The target is NACHT, LRR and PYD domains-containing protein 1b allele 4-like, from Polypterus senegalus.

Target sequence, possibly a single domain: MPHCSLSDCGLTSGCSSSLSSVLSSPHSQLTELILSINKLGDSGARQLHEGLRTPNCKLKTLWLQFNEVSESEKKNLRSLQEELNRTGRQVIISTEED

Starting antibody Fv, with heavy (HC) and light (LC) chains each numbered sequentially: VH: QVQLQQSGAELVKPGASVKLSCTPSGFSGNAYPLQWVKQRPEQGLEWIGRILPRKDKTKYDPKFQGKATITADTSSNTAYLQLSSLTSEDTAVYYCASIYFGSPADFYIQYWGQGTTVTVSS VL: DIEMTQSPSSLGVSVGEKVTMSCKSSQNLFDERIQKNRLAWYQQKPGQSPKLLIYWASNRYSGVPDRFTGTGSGTDFTLTISSVKAEDLAVYYCQQNLRGTYTFGAGTKLELK

Folding the sequences together gives this model.
């Protein structure tokens, strides 16, 4: 199962558009992405949200712990997870820091 | 190369306090949950607690509430374990340990310090 | 709080034997939000710091030989060594990490007969 970790790489929201493009690519085999301990913020989370929505996205698990994401945006990501799962995509978007 | 460097052995009297230190190198320890674990001679591992250094948030095993205080100094990239009102039951090796995010084993302790021996003698 | 119970406390084996040890949790360790069991196994050889062996109940950490297998879910977990080597003589600890606490079992000591 394709796996990529970019944990603790100093990533900011400026990197999120590139990551979102990878998620959107029909050529990507990525099913698990670890982005824990970066500085993506709410802006970065929203950009990843958009990438996750694309039909080409094959991601099953996204780890976003410790990314300076507000509780409001964590709630939006939980709603996205529920929406995607209703359409038959089994996706886990984890923001839990415990 | 990731390492957790712990302070040296301590010989202390009952009733005293001791403060142990742990300094990560090869990565920023401030970004990771840092754990403290006790092991008495010929005994098992006991989790004491952990700190989230950037948030200054701690959790402890109830057995250690009132005994142990975990702090961190983000400017020096160092975490501390203070043990108060020492008794012979506190004689043990104390490990600091870090979760490292950057592998599929996120949330699990991947790095352990060498341990600090605390001996409480009358 | 979550209690972790390991059995047996010690286990005598010969090199080449298959070994099984048990870890039971007082609470269900399956985290539905991430679809994983929050259980790890650590190995501690004499005079050494512990080392991570198994994470998410069944995944081998980097460098761990394939003779080590973790199984189980929920409250009941098992570590199996398919053919014991002398270098496997150690104490094995399970550990839960649900909800930000980290509780170790008391350990299972593996020793030669």

Every structure is predicted, and every effect is computed from the modelled interface rather than measured.

## Variant 1

HC P104S + LC R33Y changes a CDR-H3 proline that grazes target I34 and a CDR-L1 arginine salt-bridged to target E96. The pair is predicted to be tolerated, and the starting design remains the incumbent, the best so far. The serine has no stable contact, while the tyrosine lies against target R78 and hydrogen-bonds through its backbone to Q81, perhaps offsetting the lost bridge.

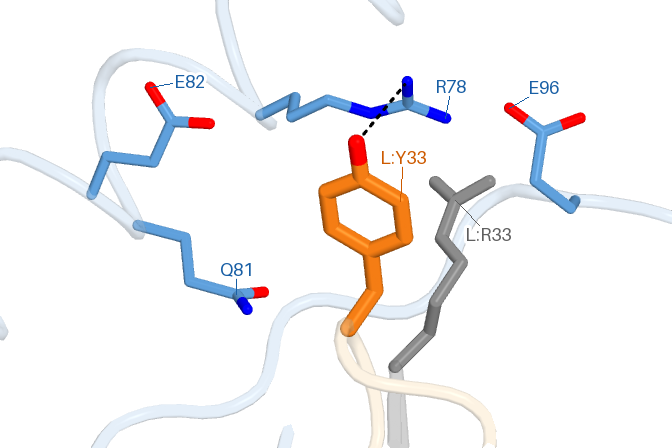
LC R33Y beside target R78, Q81 and E96, with the old side chain gray, the new one orange and target residues blue. Dashes in these pictures mark polar contacts in a single prediction; some don't hold up in repeat predictions, and the text doesn't count them.

## Variant 2

LC R33L + LC I34S replaces the same arginine, partner of target E96, and its neighbor, which brushes target I92 and S94. Computed binding goes down. The complex cannot be placed with confidence, so no contacts explain the decline.

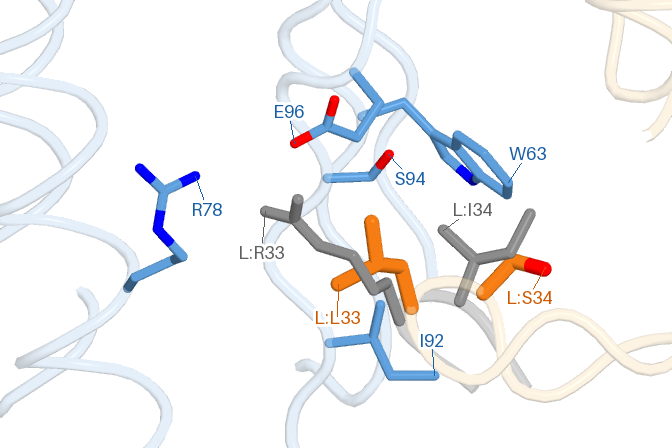
LC R33L + LC I34S, overlaid on the incumbent's pose, near target I92, S94 and E96.

## Variant 3

HC S103T + LC K36R alters a CDR-H3 serine lightly touching target I34 and a CDR-L1 lysine with no lasting partner. The variant ranks better and becomes the incumbent. The threonine keeps the serine's faint contact, and the arginine just reaches target T61, W63 and I92. Its broad guanidinium group may suit that surface, though either change could be responsible.

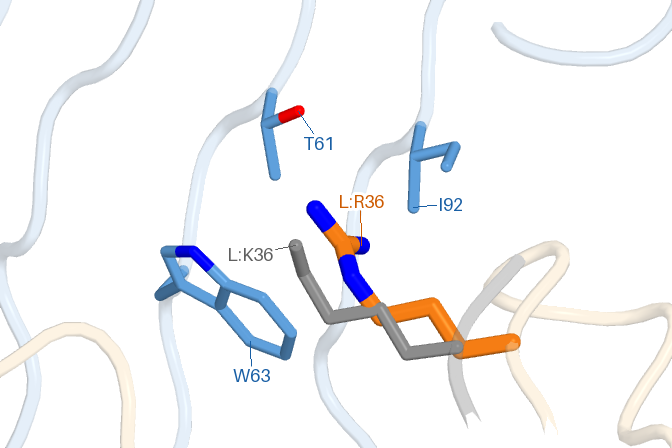
LC K36R with target T61, W63 and I92.

## Variant 4

HC D106L + LC R33Y replaces a CDR-H3 aspartate skimming target I34, S36 and W63, along with the arginine bridged to target E96. This variant is expected to be a much stronger binder, and both changes are carried forward.

The leucine settles against target W63, the tyrosine grazes target R78, Q81 and I92, and HC F107 gains contact with target E97. Leucine can cover an indole ring without the cost of stripping water from a charge. That is a plausible source of the gain, since the tyrosine brings no net benefit in variant 1, but neither change is tested alone.

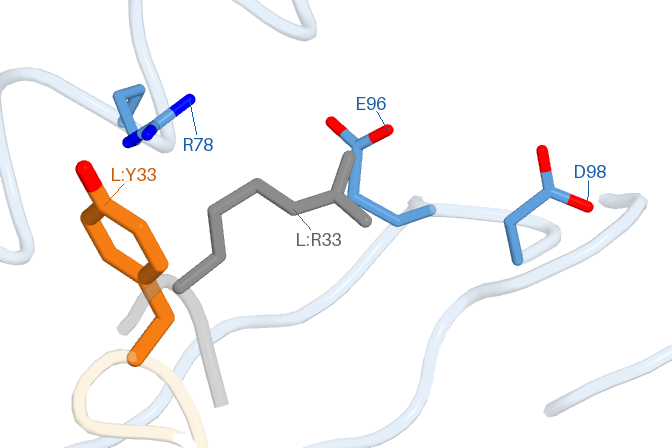
LC R33Y with target R78, E96 and D98.

## Variant 5

HC K59H + HC G102N exchanges a CDR-H2 lysine salt-bridged to target D98 and a CDR-H3 glycine just touching target S5, S7 and S36. The calculation disfavors the pair. The asparagine hydrogen-bonds to target S5 and rests on S7, but the histidine finds no partner and LC I34 loses its packing against target W63. Histidine is mostly uncharged, and the missing bridge may outweigh the additions.

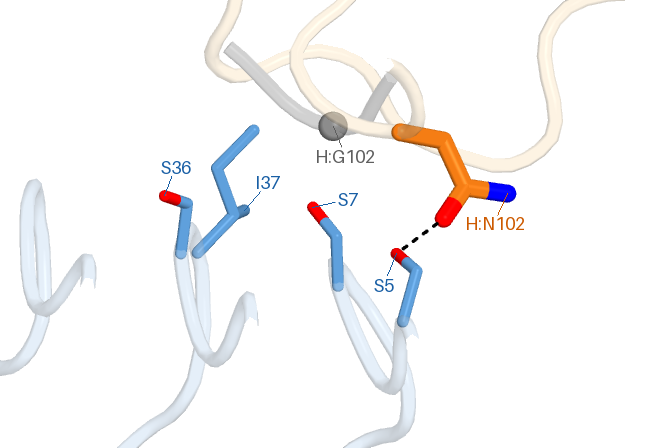
HC G102N among target S5, S7, S36 and I37.

## Variant 6

In HC S28G + HC F107I, the outgoing CDR-H1 serine brushes target D8, and the CDR-H3 phenylalanine lies against target W63, E97 and D98. Computed binding goes down sharply. Glycine preserves the light contact, whereas isoleucine makes no stable one. LC I34 also slips from target W63, and LC R38 loses its hydrogen bond to the target D98 backbone, suggesting that the ring supports neighboring interactions.

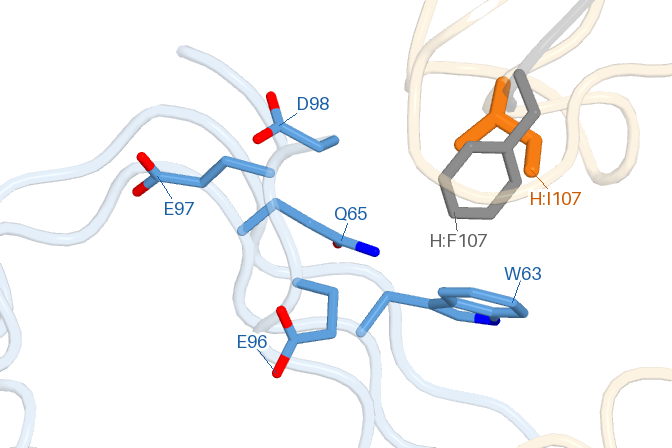
HC F107I facing target W63, E97 and D98.

## Variant 7

LC R36L + LC W56R removes an arginine that now bridges to target E32 and leans on target W63, plus a CDR-L2 tryptophan at that ring's edge. The variant ranks worse. The leucine has no steady partner, and the new arginine only skims target E32 and W63, so the relocated charge appears to be a poor substitute.

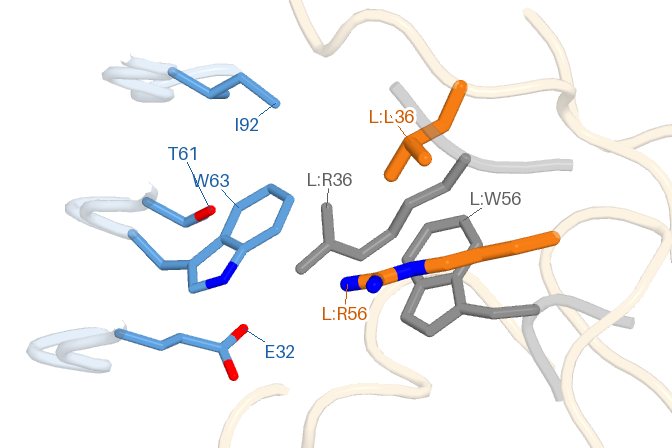
LC R36L + LC W56R near target E32, T61 and W63.

## Variant 8

HC F101W + HC F107L changes both CDR-H3 phenylalanines. The first contacts target I37, Q65 and F66 and hydrogen-bonds through its backbone to S36; the second covers target W63, E97 and D98. The combination is predicted to be severely damaging. Tryptophan retains its predecessor's contacts and adds others, including target S7 and E97, but leucine disengages. As in variant 6, an aliphatic side chain seems unable to replace the HC F107 ring.

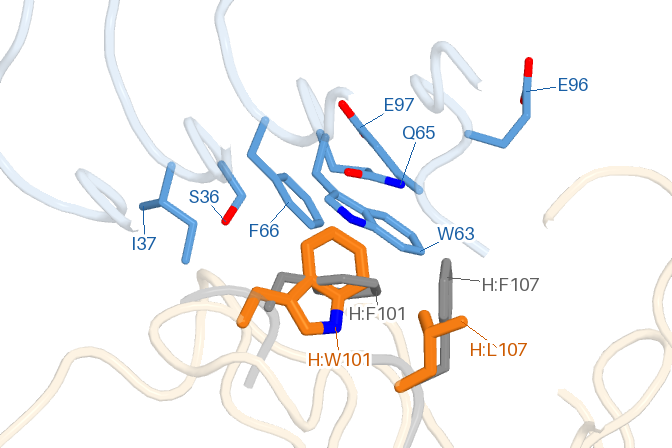
HC F101W + HC F107L with target I37, W63, Q65, F66 and E97.

## Variant 9

HC F101V + LC R36H replaces the ring resting on target I37, Q65 and F66 and the arginine engaging target E32 and W63. The result ranks far worse. Valine contacts target S7, S36 and I37 but no longer Q65 or F66, histidine holds no contact, and HC F107 comes off target W63. Both new side chains are probably too short to reach the former partners.

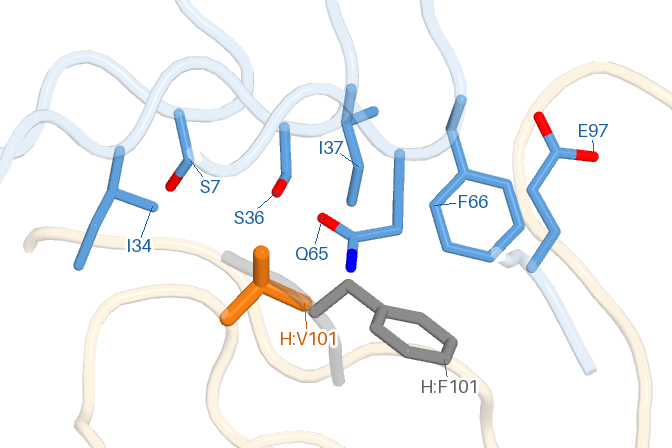
HC F101V with target S36, I37, Q65 and F66.

## Variant 10

HC R54A + HC G102H alters a CDR-H2 arginine grazing target F66 and the glycine beside target S5, S7 and S36. Computed binding is essentially unchanged, so the incumbent stays. Alanine makes no stable contact, while histidine packs against target S7 and hydrogen-bonds to its backbone. Elsewhere, HC K55 is no longer near the like charge of target K74, but HC F107 loses target W63. Gains and losses may cancel.

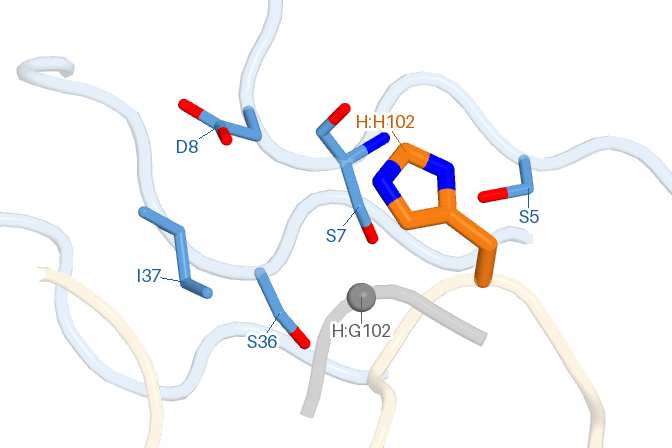
HC G102H beside target S5, S7 and S36.

## Variant 11

LC Q35L + LC R36L changes a CDR-L1 glutamine lying on target I92 and the arginine paired with target E32 and W63. The changes are predicted to be tolerated but are not kept. Both leucines meet target I92, and LC I34 shifts from there to target E96. Nonpolar packing may compensate for the salt bridge, something the unengaged leucine of variant 7 does not offer.

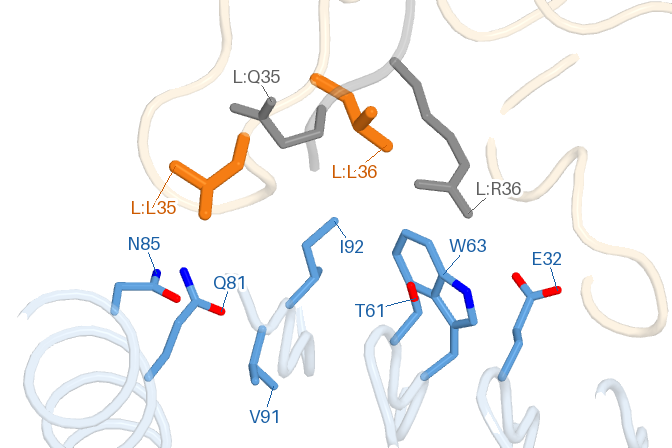
LC Q35L + LC R36L near target E32, W63 and I92.

## Variant 12

HC F101Q + LC R38I exchanges the ring on target I37, Q65 and F66 and the CDR-L1 arginine bonded to the target D98 backbone. This is strongly disfavored by the calculation. No reliable pose emerges, so blaming the loss of aromatic packing or the hydrogen bond is conjecture.

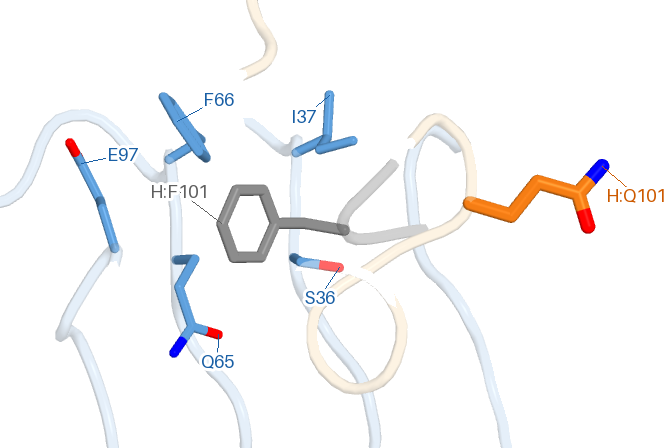
HC F101Q, overlaid on the incumbent's pose, near target I37, Q65 and F66.

## Variant 13

HC R54M + LC G100R changes the arginine brushing target F66 and a CDR-L3 glycine at the fringe of target D98. The variant is expected to be a weaker binder. Methionine finds no partner. The new arginine forms a salt bridge with target D98, but HC K59 and LC R38 lose their bonds to that residue, and HC F107 leaves target E97. The added charge seems to compete for an acid that is already well served.

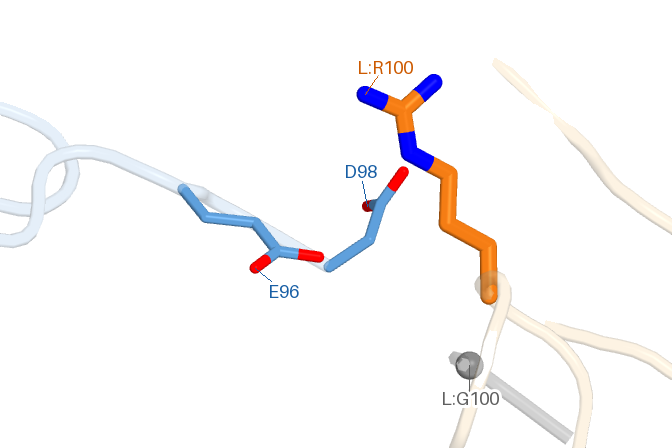
LC G100R with target E96 and D98.

## Variant 14

HC F107I + LC R38M replaces the ring spanning target W63, E97 and D98 and the arginine holding the D98 backbone. Computed binding goes down steeply. The pose is too uncertain to assign contacts, though the outcome agrees with the earlier variants lacking HC F107.

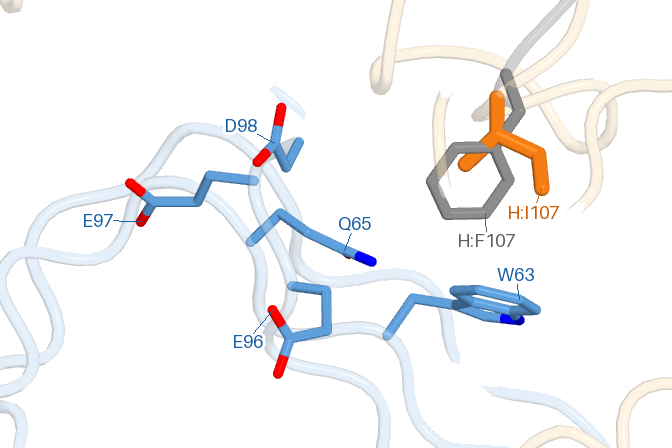
HC F107I shown with target W63, Q65, E97 and D98.

## Variant 15

HC N30R + HC F101Y alters a CDR-H1 asparagine without stable contacts and the phenylalanine on target I37, Q65 and F66. The pair is predicted to be advantageous and is adopted. The arginine is likewise unengaged. Tyrosine gives up target I37 but keeps Q65, F66 and the backbone bond to S36, while packing against target E97 and hydrogen-bonding to its backbone. LC R36 also gains a hydrogen bond to target T61. The added hydroxyl is a likely contributor, although its effect is not isolated.

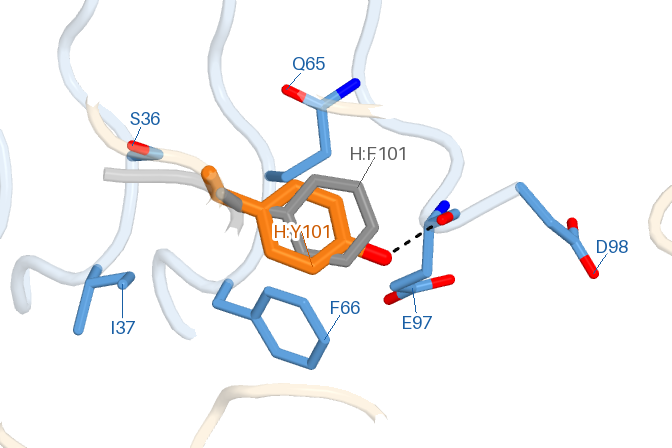
HC F101Y with target S36, Q65, F66 and E97.

## What the predictions favor

The best design carries HC N30R + HC F101Y + HC S103T + HC D106L + LC R33Y + LC K36R. It ranks far better than the start and has a confidently predicted interface.

Final sequence: VH: QVQLQQSGAELVKPGASVKLSCTPSGFSGRAYPLQWVKQRPEQGLEWIGRILPRKDKTKYDPKFQGKATITADTSSNTAYLQLSSLTSEDTAVYYCASIYYGTPALFYIQYWGQGTTVTVSS VL: DIEMTQSPSSLGVSVGEKVTMSCKSSQNLFDEYIQRNRLAWYQQKPGQSPKLLIYWASNRYSGVPDRFTGTGSGTDFTLTISSVKAEDLAVYYCQQNLRGTYTFGAGTKLELK

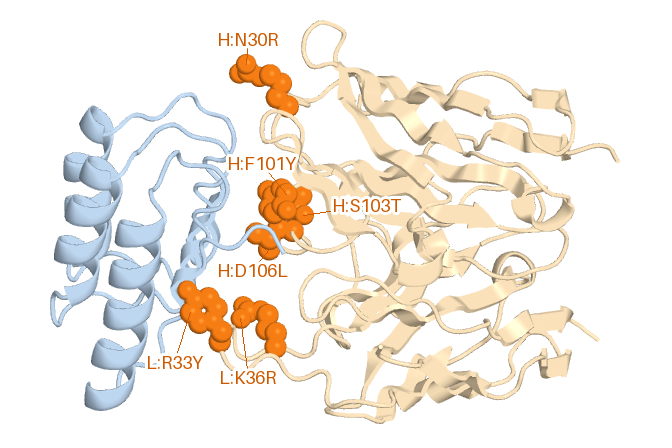
The final complex, with the target pale blue, the binder pale orange and side chains differing from the start as orange spheres.

The predictions favor nonpolar cover for target W63 from HC L106, HC F107 and LC I34, with LC R36 alongside. HC position 101 appears to want an aromatic ring against target Q65 and F66, preferably tyrosine, which also bonds to the E97 backbone. LC Y33 fits against target R78 and Q81. The target's acidic end suits the existing basic residues: HC K55 pairs with E97, while HC R50, HC K59 and LC R38 hold D98.

Because changes come in pairs, individual effects remain inferences. Still, the calculations argue most strongly against giving up the aromatic ring at HC position 101 or 107. They also discourage removing the partners of target D98 or crowding them with another arginine.